# A helical minibinder against H0018 of bacteriophage VT1-Sakai

The starting design is a 76-residue minibinder that rests its helices against the loops and adjoining strands of its target, H0018 of bacteriophage VT1-Sakai.

Target sequence: MANPNILNVTSIIGNSLTVAVGTSATQLASNAASSGKVFKINSILIANIDGTSAADVTVNIYSAAALGGTGLAIASTISVPADASLIVTDKTTSFYLLENQSIGAIAGTASDLVATISFEEIT

Starting binder: SDPEFEQFLQKIRQKYPNDEDVERFKELFGELLSEGAPREELEDFKSGVKNIKKESYPESKEKWKLILEYVKKRVQ

Computed backbone of the complex, before any changes:
């Protein structure tokens, strides 16, 4: 249950996904309990694909995997203008997602927002 | 295969056909069940479904109530 030693890495696997973000909290990344991994979160991008209306987004880091535990916002009710993108984090503000933590996003409006997350799974 | 899980999926898909949340639930929870995930991971998943239900807009709350009821039964 200890965090991996980032100076003595066995494996780094790049990963990314793109997912629609609706009015239910949507998992972007989940680091399982006892995974033996740390995830380095390089970017989170929220695109508003609606050409007419702004939409709010909240992005939380959760104290357990699978959006479990307690969620704390790294972006809270941020308005993303029509046809615009929000950078929630990029490589200059990258952070580690440790064992038994997860990231989720929630939109104030259905069908407007798409999230893309890029991260490295480090063992 | 897990017949109890498949029976639940058939039932909820009838009510919510082609629903992205239902299909994501199927993939995530199905993998935990098929791998024989440890108790801690199942409890984290249950906690997550509680959060999702709490945070959902009213139009989605019934869907997540049904999913949560099933997960609570399965993760006793």
């Amino acid at each position: 249950m200890a965090n991996p030693n980032i100076l003595n890495v066995t494996s780094i696997i790049g990963n990314s996904l793109t997912v629609a973000v609706g009015t239910s909290a949507t998992q972007l990344a989940s680091n399982a309990a006892s995974s033996g991994k740390v995830f380095k979160i390089n970017s989170i991008l929220i695109a508003n694909i609606d050409g007419t209306s702004a939409a709010d987004v909240t992005v939380n880091i959760y104290s357990a995997a699978a959006l479990g535990g307690t969620g704390l916002a790294i972006a809270s009710t941020i308005s993303v203008p029509a046809d615009a993108s929000l950078i929630v984090t990029d490589k200059t503000t990258s952070f580690y997602l440790l064992e038994n933590q997860s990231i989720g996003a929630i939109a104030g409006t259905a069908s407007d927002l798409v999230a893309t997350i890029s991260f490295e799974e480090i063992t | 295969s897990d017949p109890e899980f498949e029976q639940f999926l058939q039932k909820i898909r009838q009510k919510y056909p082609n629903d992205e949340d239902v299909e994501r639930f199927k993939e995530l929870f199905g993998e935990l069940l098929s791998e024989g995930a440890p108790r801690e991971e199942l409890e984290d998943f249950k906690s997550g479904v509680k959060n999702i239900k709490k945070e959902s807009y009213p139009e989605s709350k019934e869907k997540w109530k049904l999913i949560l009821e099933y997960v609570k039964k399965r993760v006793q």

Binder helix 3 follows the target loop from A64 to G69, packing on its residues and hydrogen bonding to its backbone. Helix 2, helix 4 and the binder loop carrying Y57 gather around another target loop, at T23 and S24.

None of these binders has been made or assayed, so all structures and binding effects are predictions. Each round applies changes to the best design so far, called the template. Target residues are always labelled as such, and all others belong to the binder.

## Helix 3 and its flanking contacts

Round 1 tries R24N/F45Y, and what this does to predicted binding is weaken it greatly. In the template, R24 lies against target V19 and T26, and F45 covers target A66. Asparagine has much less reach than arginine, and tyrosine adds a hydroxyl to a nonpolar contact. Either could hurt, but the variant has no reliable placement on the target, so its new contacts are unknown.

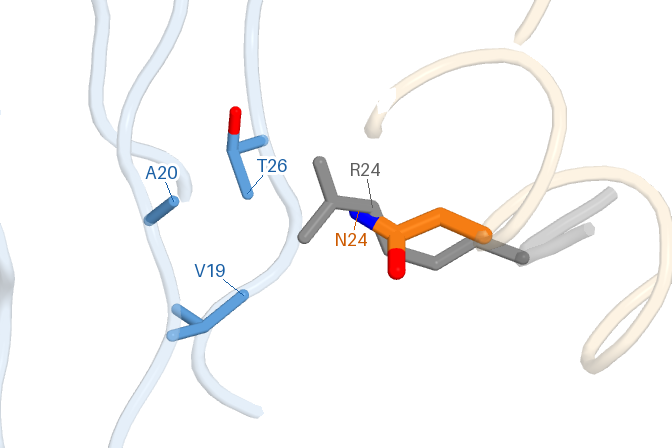
R24N beside target V19, A20 and T26, with the old side chain in gray, the new one in orange and target residues in blue. Each close-up shows one of several predicted models, with close polar atoms joined by dashes; the text counts only contacts that most of the models share.

In round 2, variant F45D/E55D has far lower predicted affinity than the template. Aspartate puts a charge where the F45 ring meets target A66. It also shortens E55, which hydrogen bonds to target Y62 and leans on target I106. Lost packing and lost reach are both plausible, though the modelled complex is too uncertain to show either.

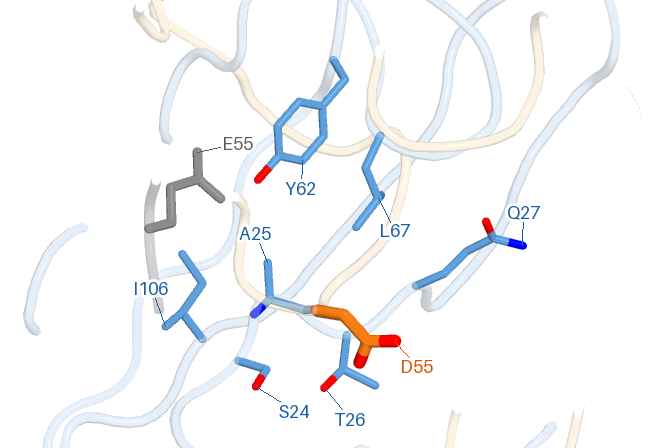
E55D overlaid on the template's pose, near target Y62, L67 and I106.

In round 3, modelled engagement of the target by the F45W/N51Y variant wanes sharply. N51 normally hydrogen bonds to the backbone of target L67 and G69, a job suited to a compact amide. Tyrosine is unlikely to copy that geometry, and tryptophan may crowd target A66. No dependable binding mode emerges.

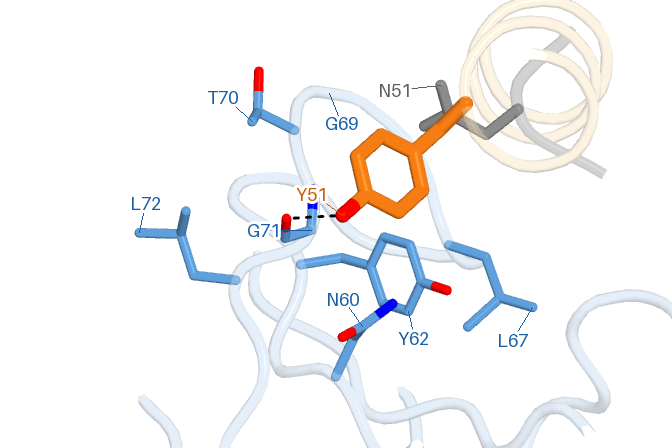
N51Y with target residues including Y62, L67 and G69.

Introducing E40I/E55I/Y57F/W64R in round 4 greatly lowers predicted affinity. Isoleucine cannot keep the E55 hydrogen bond to target Y62, and arginine replaces an indole that both covers and bonds to target S24. The packing of E40 on target A33 and of Y57 on target T23 and G108 is also at stake. Without a trustworthy complex, these possible costs cannot be separated.

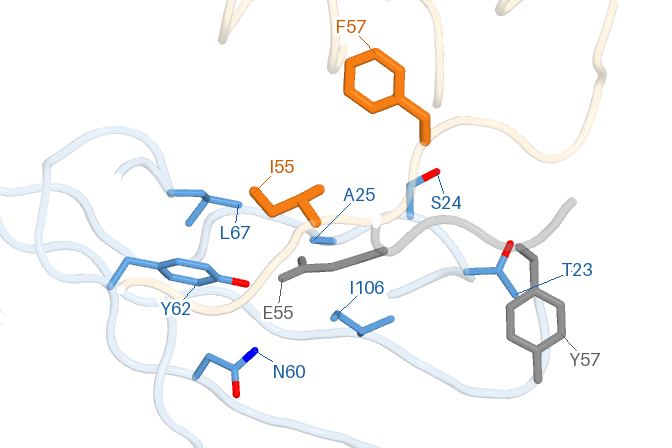
Y57F and E55I overlaid on the template's pose, near target T23, Y62 and I106.

Round 5 brings E20A/D44N, whose computed effect is strongly unfavorable for binding. E20 only grazes target A20, while D44 rests on target A65. Each change removes a negative charge, but neither acid has a charged partner on the target. The old contacts do not explain so large a loss, and the new ones cannot be assigned.

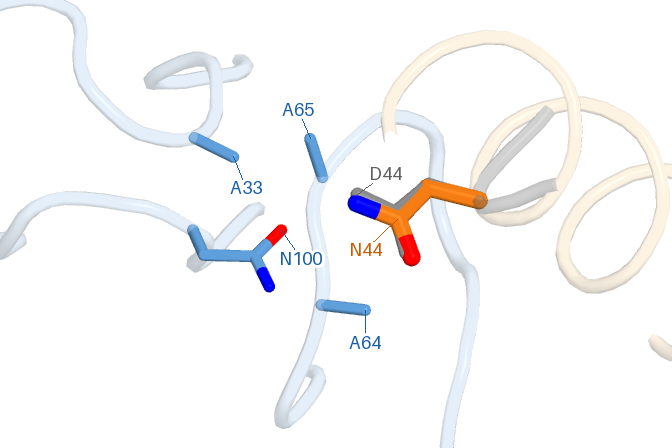
D44N overlaid on the template's pose, near target A33, A64, A65 and N100.

What L28Q/D44N/G48F/N51T does in round 6 is weaken predicted binding severely. G48 skims target A66, L67 and G68, so a phenyl ring here may hold helix 3 away from the loop. Threonine may also miss the backbone bonds of N51. The variant finds no clear seat, and the changes near target Q27 and A65 could contribute too.

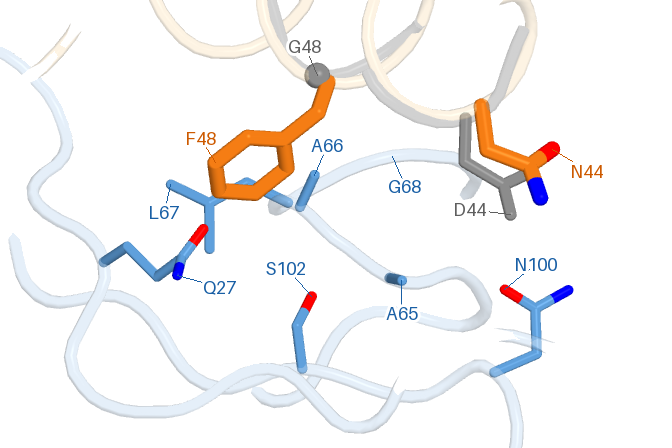
G48F and D44N overlaid on the template's pose, along target A65 to G68.

Variant E40S/I52L, in round 7, has much lower computed affinity than the template. Serine offers less surface than E40 to target A33. Leucine keeps the size and nonpolar character of I52, which sits against target L67, but branches differently. Shape may therefore matter here, although the paired changes and an unresolved pose leave that unproven.

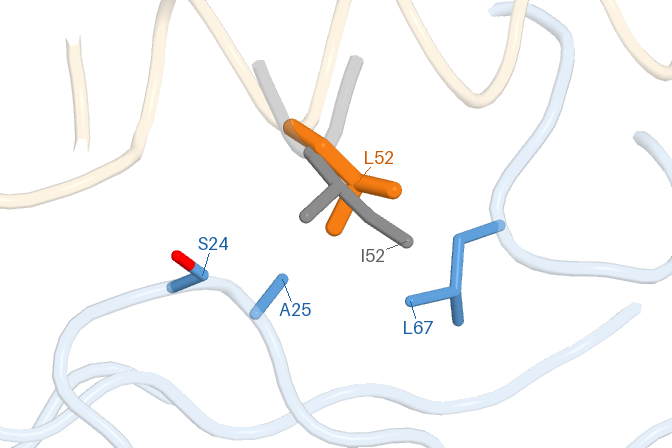
I52L beside target S24, A25 and L67.

In round 8, predicted engagement by the I52N/E55D variant wanes. N52 trades the packing on target L67 for contact with target A25, including a hydrogen bond to its backbone. D55 holds no stable contact where glutamate reaches target Y62 and I106, and R24 slips off target V19. The new polar bond apparently does not repay these losses.

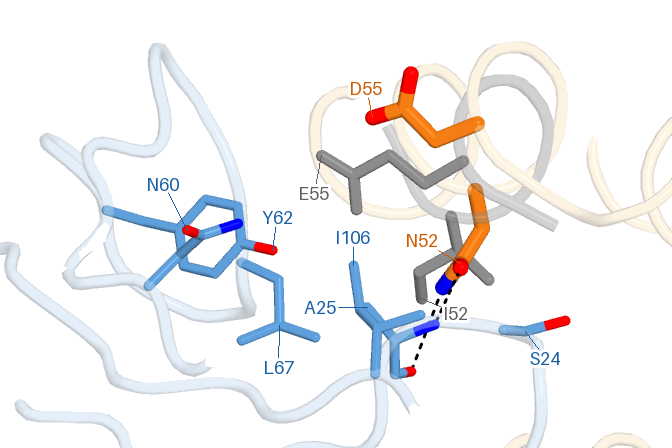
I52N and E55D with target A25, Y62, L67 and I106.

Introducing S47N/N51T/Y57M/S60L in round 9 sharply lowers modelled affinity. S47 nestles against target G68 and, like N51, bonds to the backbone of target G69. Glycines leave their backbone accessible, which suits short polar partners, and changing both partners may spoil the fit. Y57M and S60L also alter the surface facing target T23, and no credible pose remains.

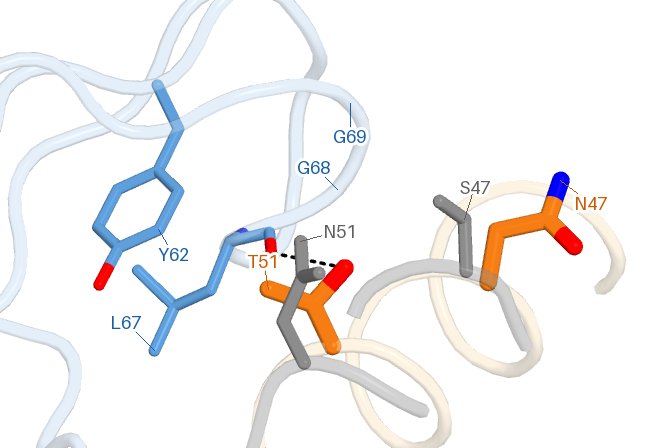
N51T and S47N beside target Y62, L67, G68 and G69.

## Helices 2 and 4 and the rim of the site

Round 10 tests R24K/L28F/E40R/E41P, with a predicted effect that is very unfavorable for binding. The first three changes reshape side chains facing target V19, T26, Q27 and A33. E41 only brushes target A32 and A33, but proline lacks the backbone NH that a helix uses and may disturb helix 3. This remains an inference, since the variant cannot be placed with confidence.

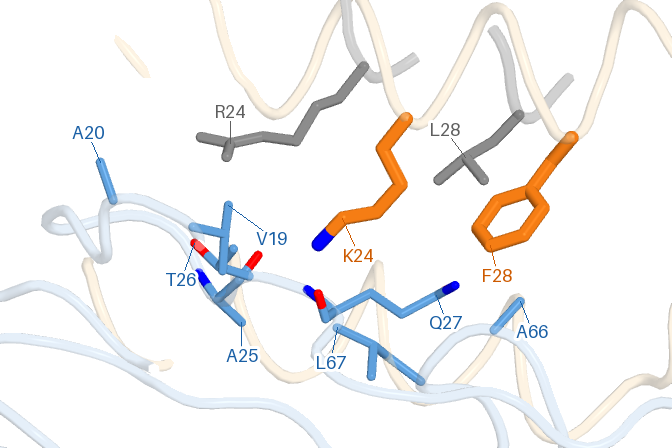
R24K and L28F overlaid on the template's pose, near target V19, T26 and Q27.

What D44E/E55V/E59K/W64M does in round 11 is greatly weaken expected binding. Valine cannot reproduce the E55 bond to target Y62, and methionine lacks the ring and NH that W64 presents to target S24. D44E lengthens a side chain already against target A65, while E59 hardly reaches target T23. The lost hydrogen bonding groups are reasonable suspects, though the new geometry is uncertain.

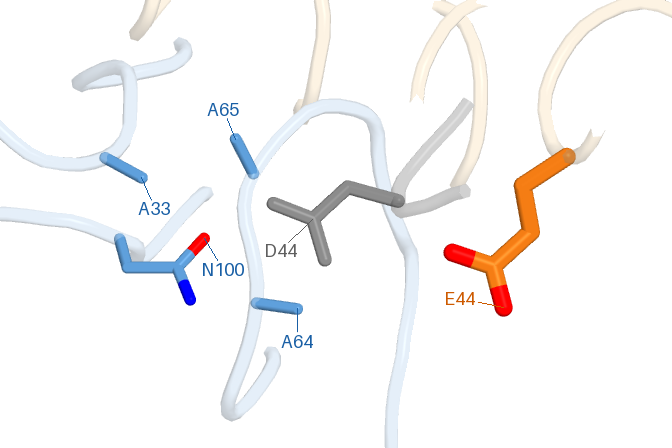
D44E overlaid on the template's pose, near target A33, A64, A65 and N100.

In round 12, variant E41D/S60D has higher predicted affinity than the template. S60 makes only glancing contact with target T23 and S24, whereas D60 hydrogen bonds to both. A carboxylate is a good acceptor for such hydroxyl-bearing residues. S56 also gains a bond to target S24, while D41 stays as marginal as E41 beside target A32 and A33. The contacts point toward S60D, but neither change is tested alone. Both are carried into the new template.

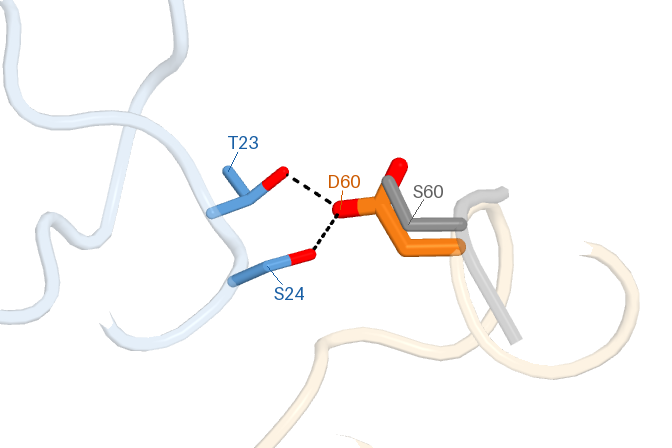
S60D beside target T23 and S24.

In round 13, computed engagement by the E20I/I52K/S56I/Y57T variant falls steeply. Lysine brings a charge to nonpolar target L67, and S56I removes the hydroxyl from a residue bonded to target S24. Threonine offers less surface than Y57, which in this template lies on target T23, I106 and G108. E20 is peripheral. Several contacts may fail together, and the binder has no settled position.

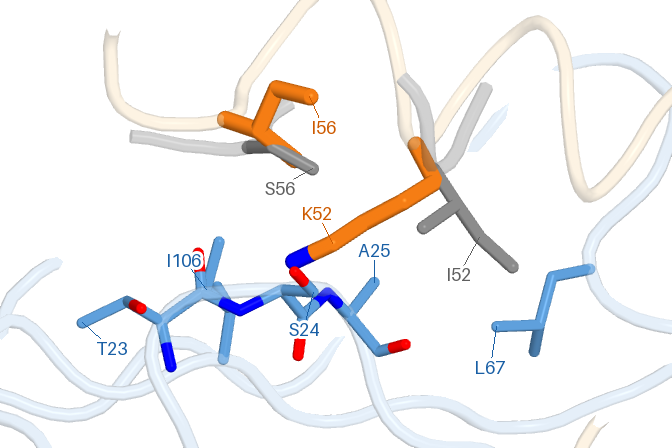
I52K and S56I overlaid on the template's pose, near target S24, A25 and L67.

Introducing L28Y/G48L/E55R/W64V in round 14 lowers predicted affinity by a wide margin. E55R reverses the charge of a residue that bonds to and presses against target Y62, and valine cannot supply the W64 bond to target S24. The other changes add bulk near target Q27 and target A66 to G68. No reliable complex is available to show which matters most.

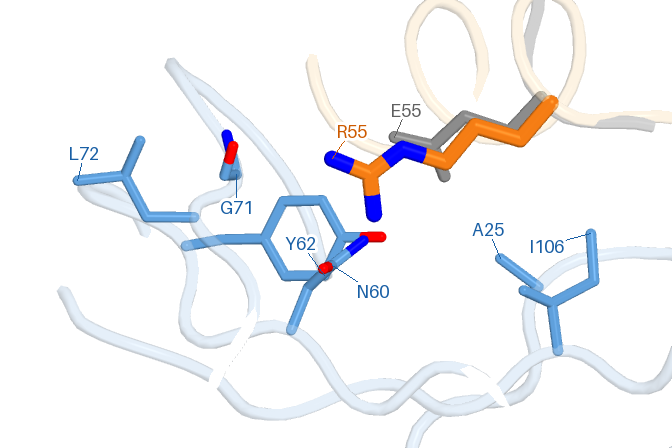
E55R overlaid on the template's pose, near target N60, Y62 and I106.

## The binder loop and its neighboring helices

Round 15 brings L28R/V49T/Y57K/L66I, whose predicted effect is favorable for binding. Where L28 scarcely meets target Q27, R28 lies along it, hydrogen bonds to it and also bonds to the backbone of target A66. K57 gives up the Y57 main-chain bond to target T23 and the packing on target I106 and G108, but still rests on target T23 and now bonds to the backbone of target G108. Long basic side chains plausibly suit these spots because their stems pack while their tips donate hydrogen bonds.

Elsewhere, R24 gains bonds to target T26 and the backbone of target A20, while S56 and D60 lose theirs to target S24. Positions 49 and 66 have no lasting target contact before or after. No single change can take the credit, and all four enter the template.

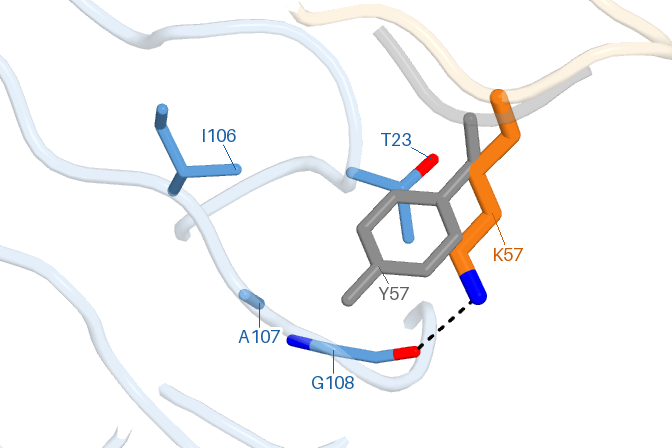
Y57K beside target T23, I106, A107 and G108.

What K53L/E59K does in round 16 is leave predicted binding about as it is. Position 53 has no steady partner on the target as either lysine or leucine, and position 59 goes from having none to just grazing target T23. That fits a location outside the main interface. The template is kept without these changes.

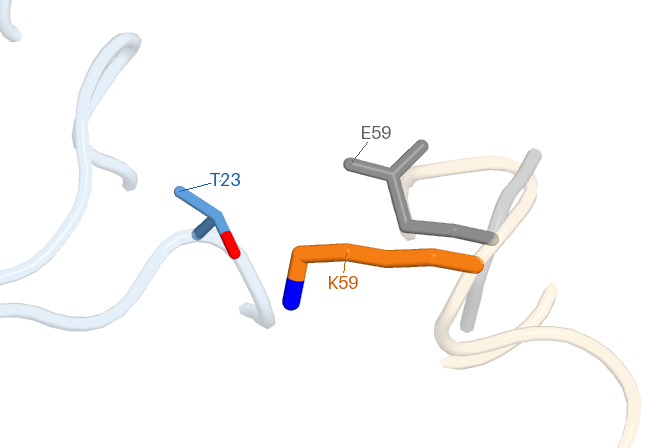
E59K near target T23.

In round 17, variant E59K/Y70F has far lower modelled affinity than the template. Neither position holds a target contact before or after, yet D44 loses its packing on target A65. Since E59K is tolerated alongside K53L, suspicion falls on Y70F, whose missing hydroxyl might matter within the binder's own fold. The interface contacts alone do not account for the size of the drop.

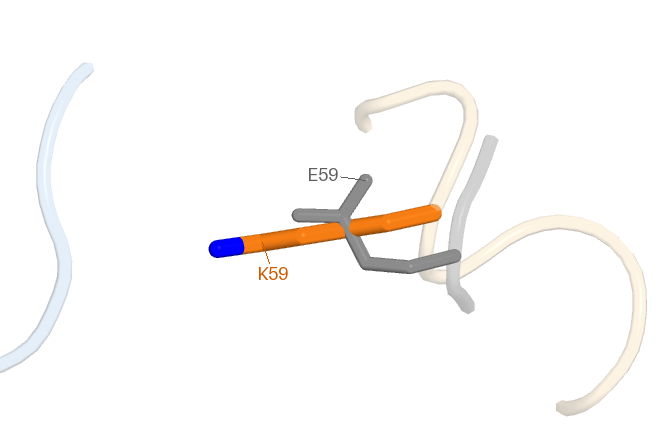
E59K, with no target residue close enough to be drawn.

In round 18, predicted engagement by the N51T/E55H/S56L/K57H variant wanes drastically. Three hydrogen bonding residues are replaced together: N51 at target L67 and G69, E55 at target Y62, and K57 at target G108. Threonine and histidine may be unable to put their polar atoms in the same places, while S56L adds bulk near target S24. The variant has no convincing pose and is set aside.

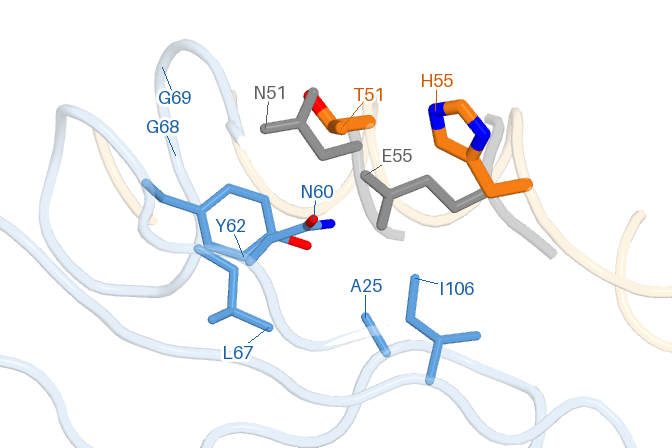
E55H and N51T overlaid on the template's pose, near target Y62, L67, G69 and I106.

## The whole interface

The best design comes from round 15 and carries L28R/E41D/V49T/Y57K/S60D/L66I. It is predicted to bind far better than the starting design, and its interface is modelled with confidence.

Final binder: SDPEFEQFLQKIRQKYPNDEDVERFKERFGELLSEGAPREDLEDFKSGTKNIKKESKPEDKEKWKIILEYVKKRVQ

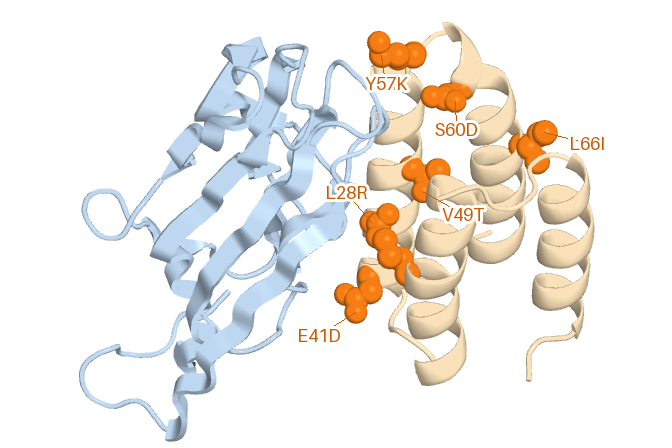
The final complex, with the target in pale blue, the binder in pale orange and side chains that differ from the start as orange spheres.

This target offers mostly loop backbone and uncharged side chains, and the predictions favor close packing combined with well-placed hydrogen bonds. On helix 3, they favor short polar S47 and N51 against target L67 to G69, nonpolar F45 and I52 on target A66 and L67, and the full reach of E55 toward target Y62 and I106. E40 and D44 complete that face at target A33 and A65.

On the flanks, the predictions favor long hydrogen bond donors: R24 at target A20 and T26, R28 between target Q27 and A66, and K57 at target T23 and G108. D21 and the indole of W64 hold target S24. Aspartate at 60 belongs to a favored pair of changes, although its bond to target S24 does not persist.

The predictions disfavor variants that add bulk at 48, put polar or charged groups at 45 or 52, or replace N51, E55 or W64. Even mild changes such as I52L and Y70F occur in variants with large predicted losses. Because every round combines changes, these cautions describe patterns rather than the effects of single residues.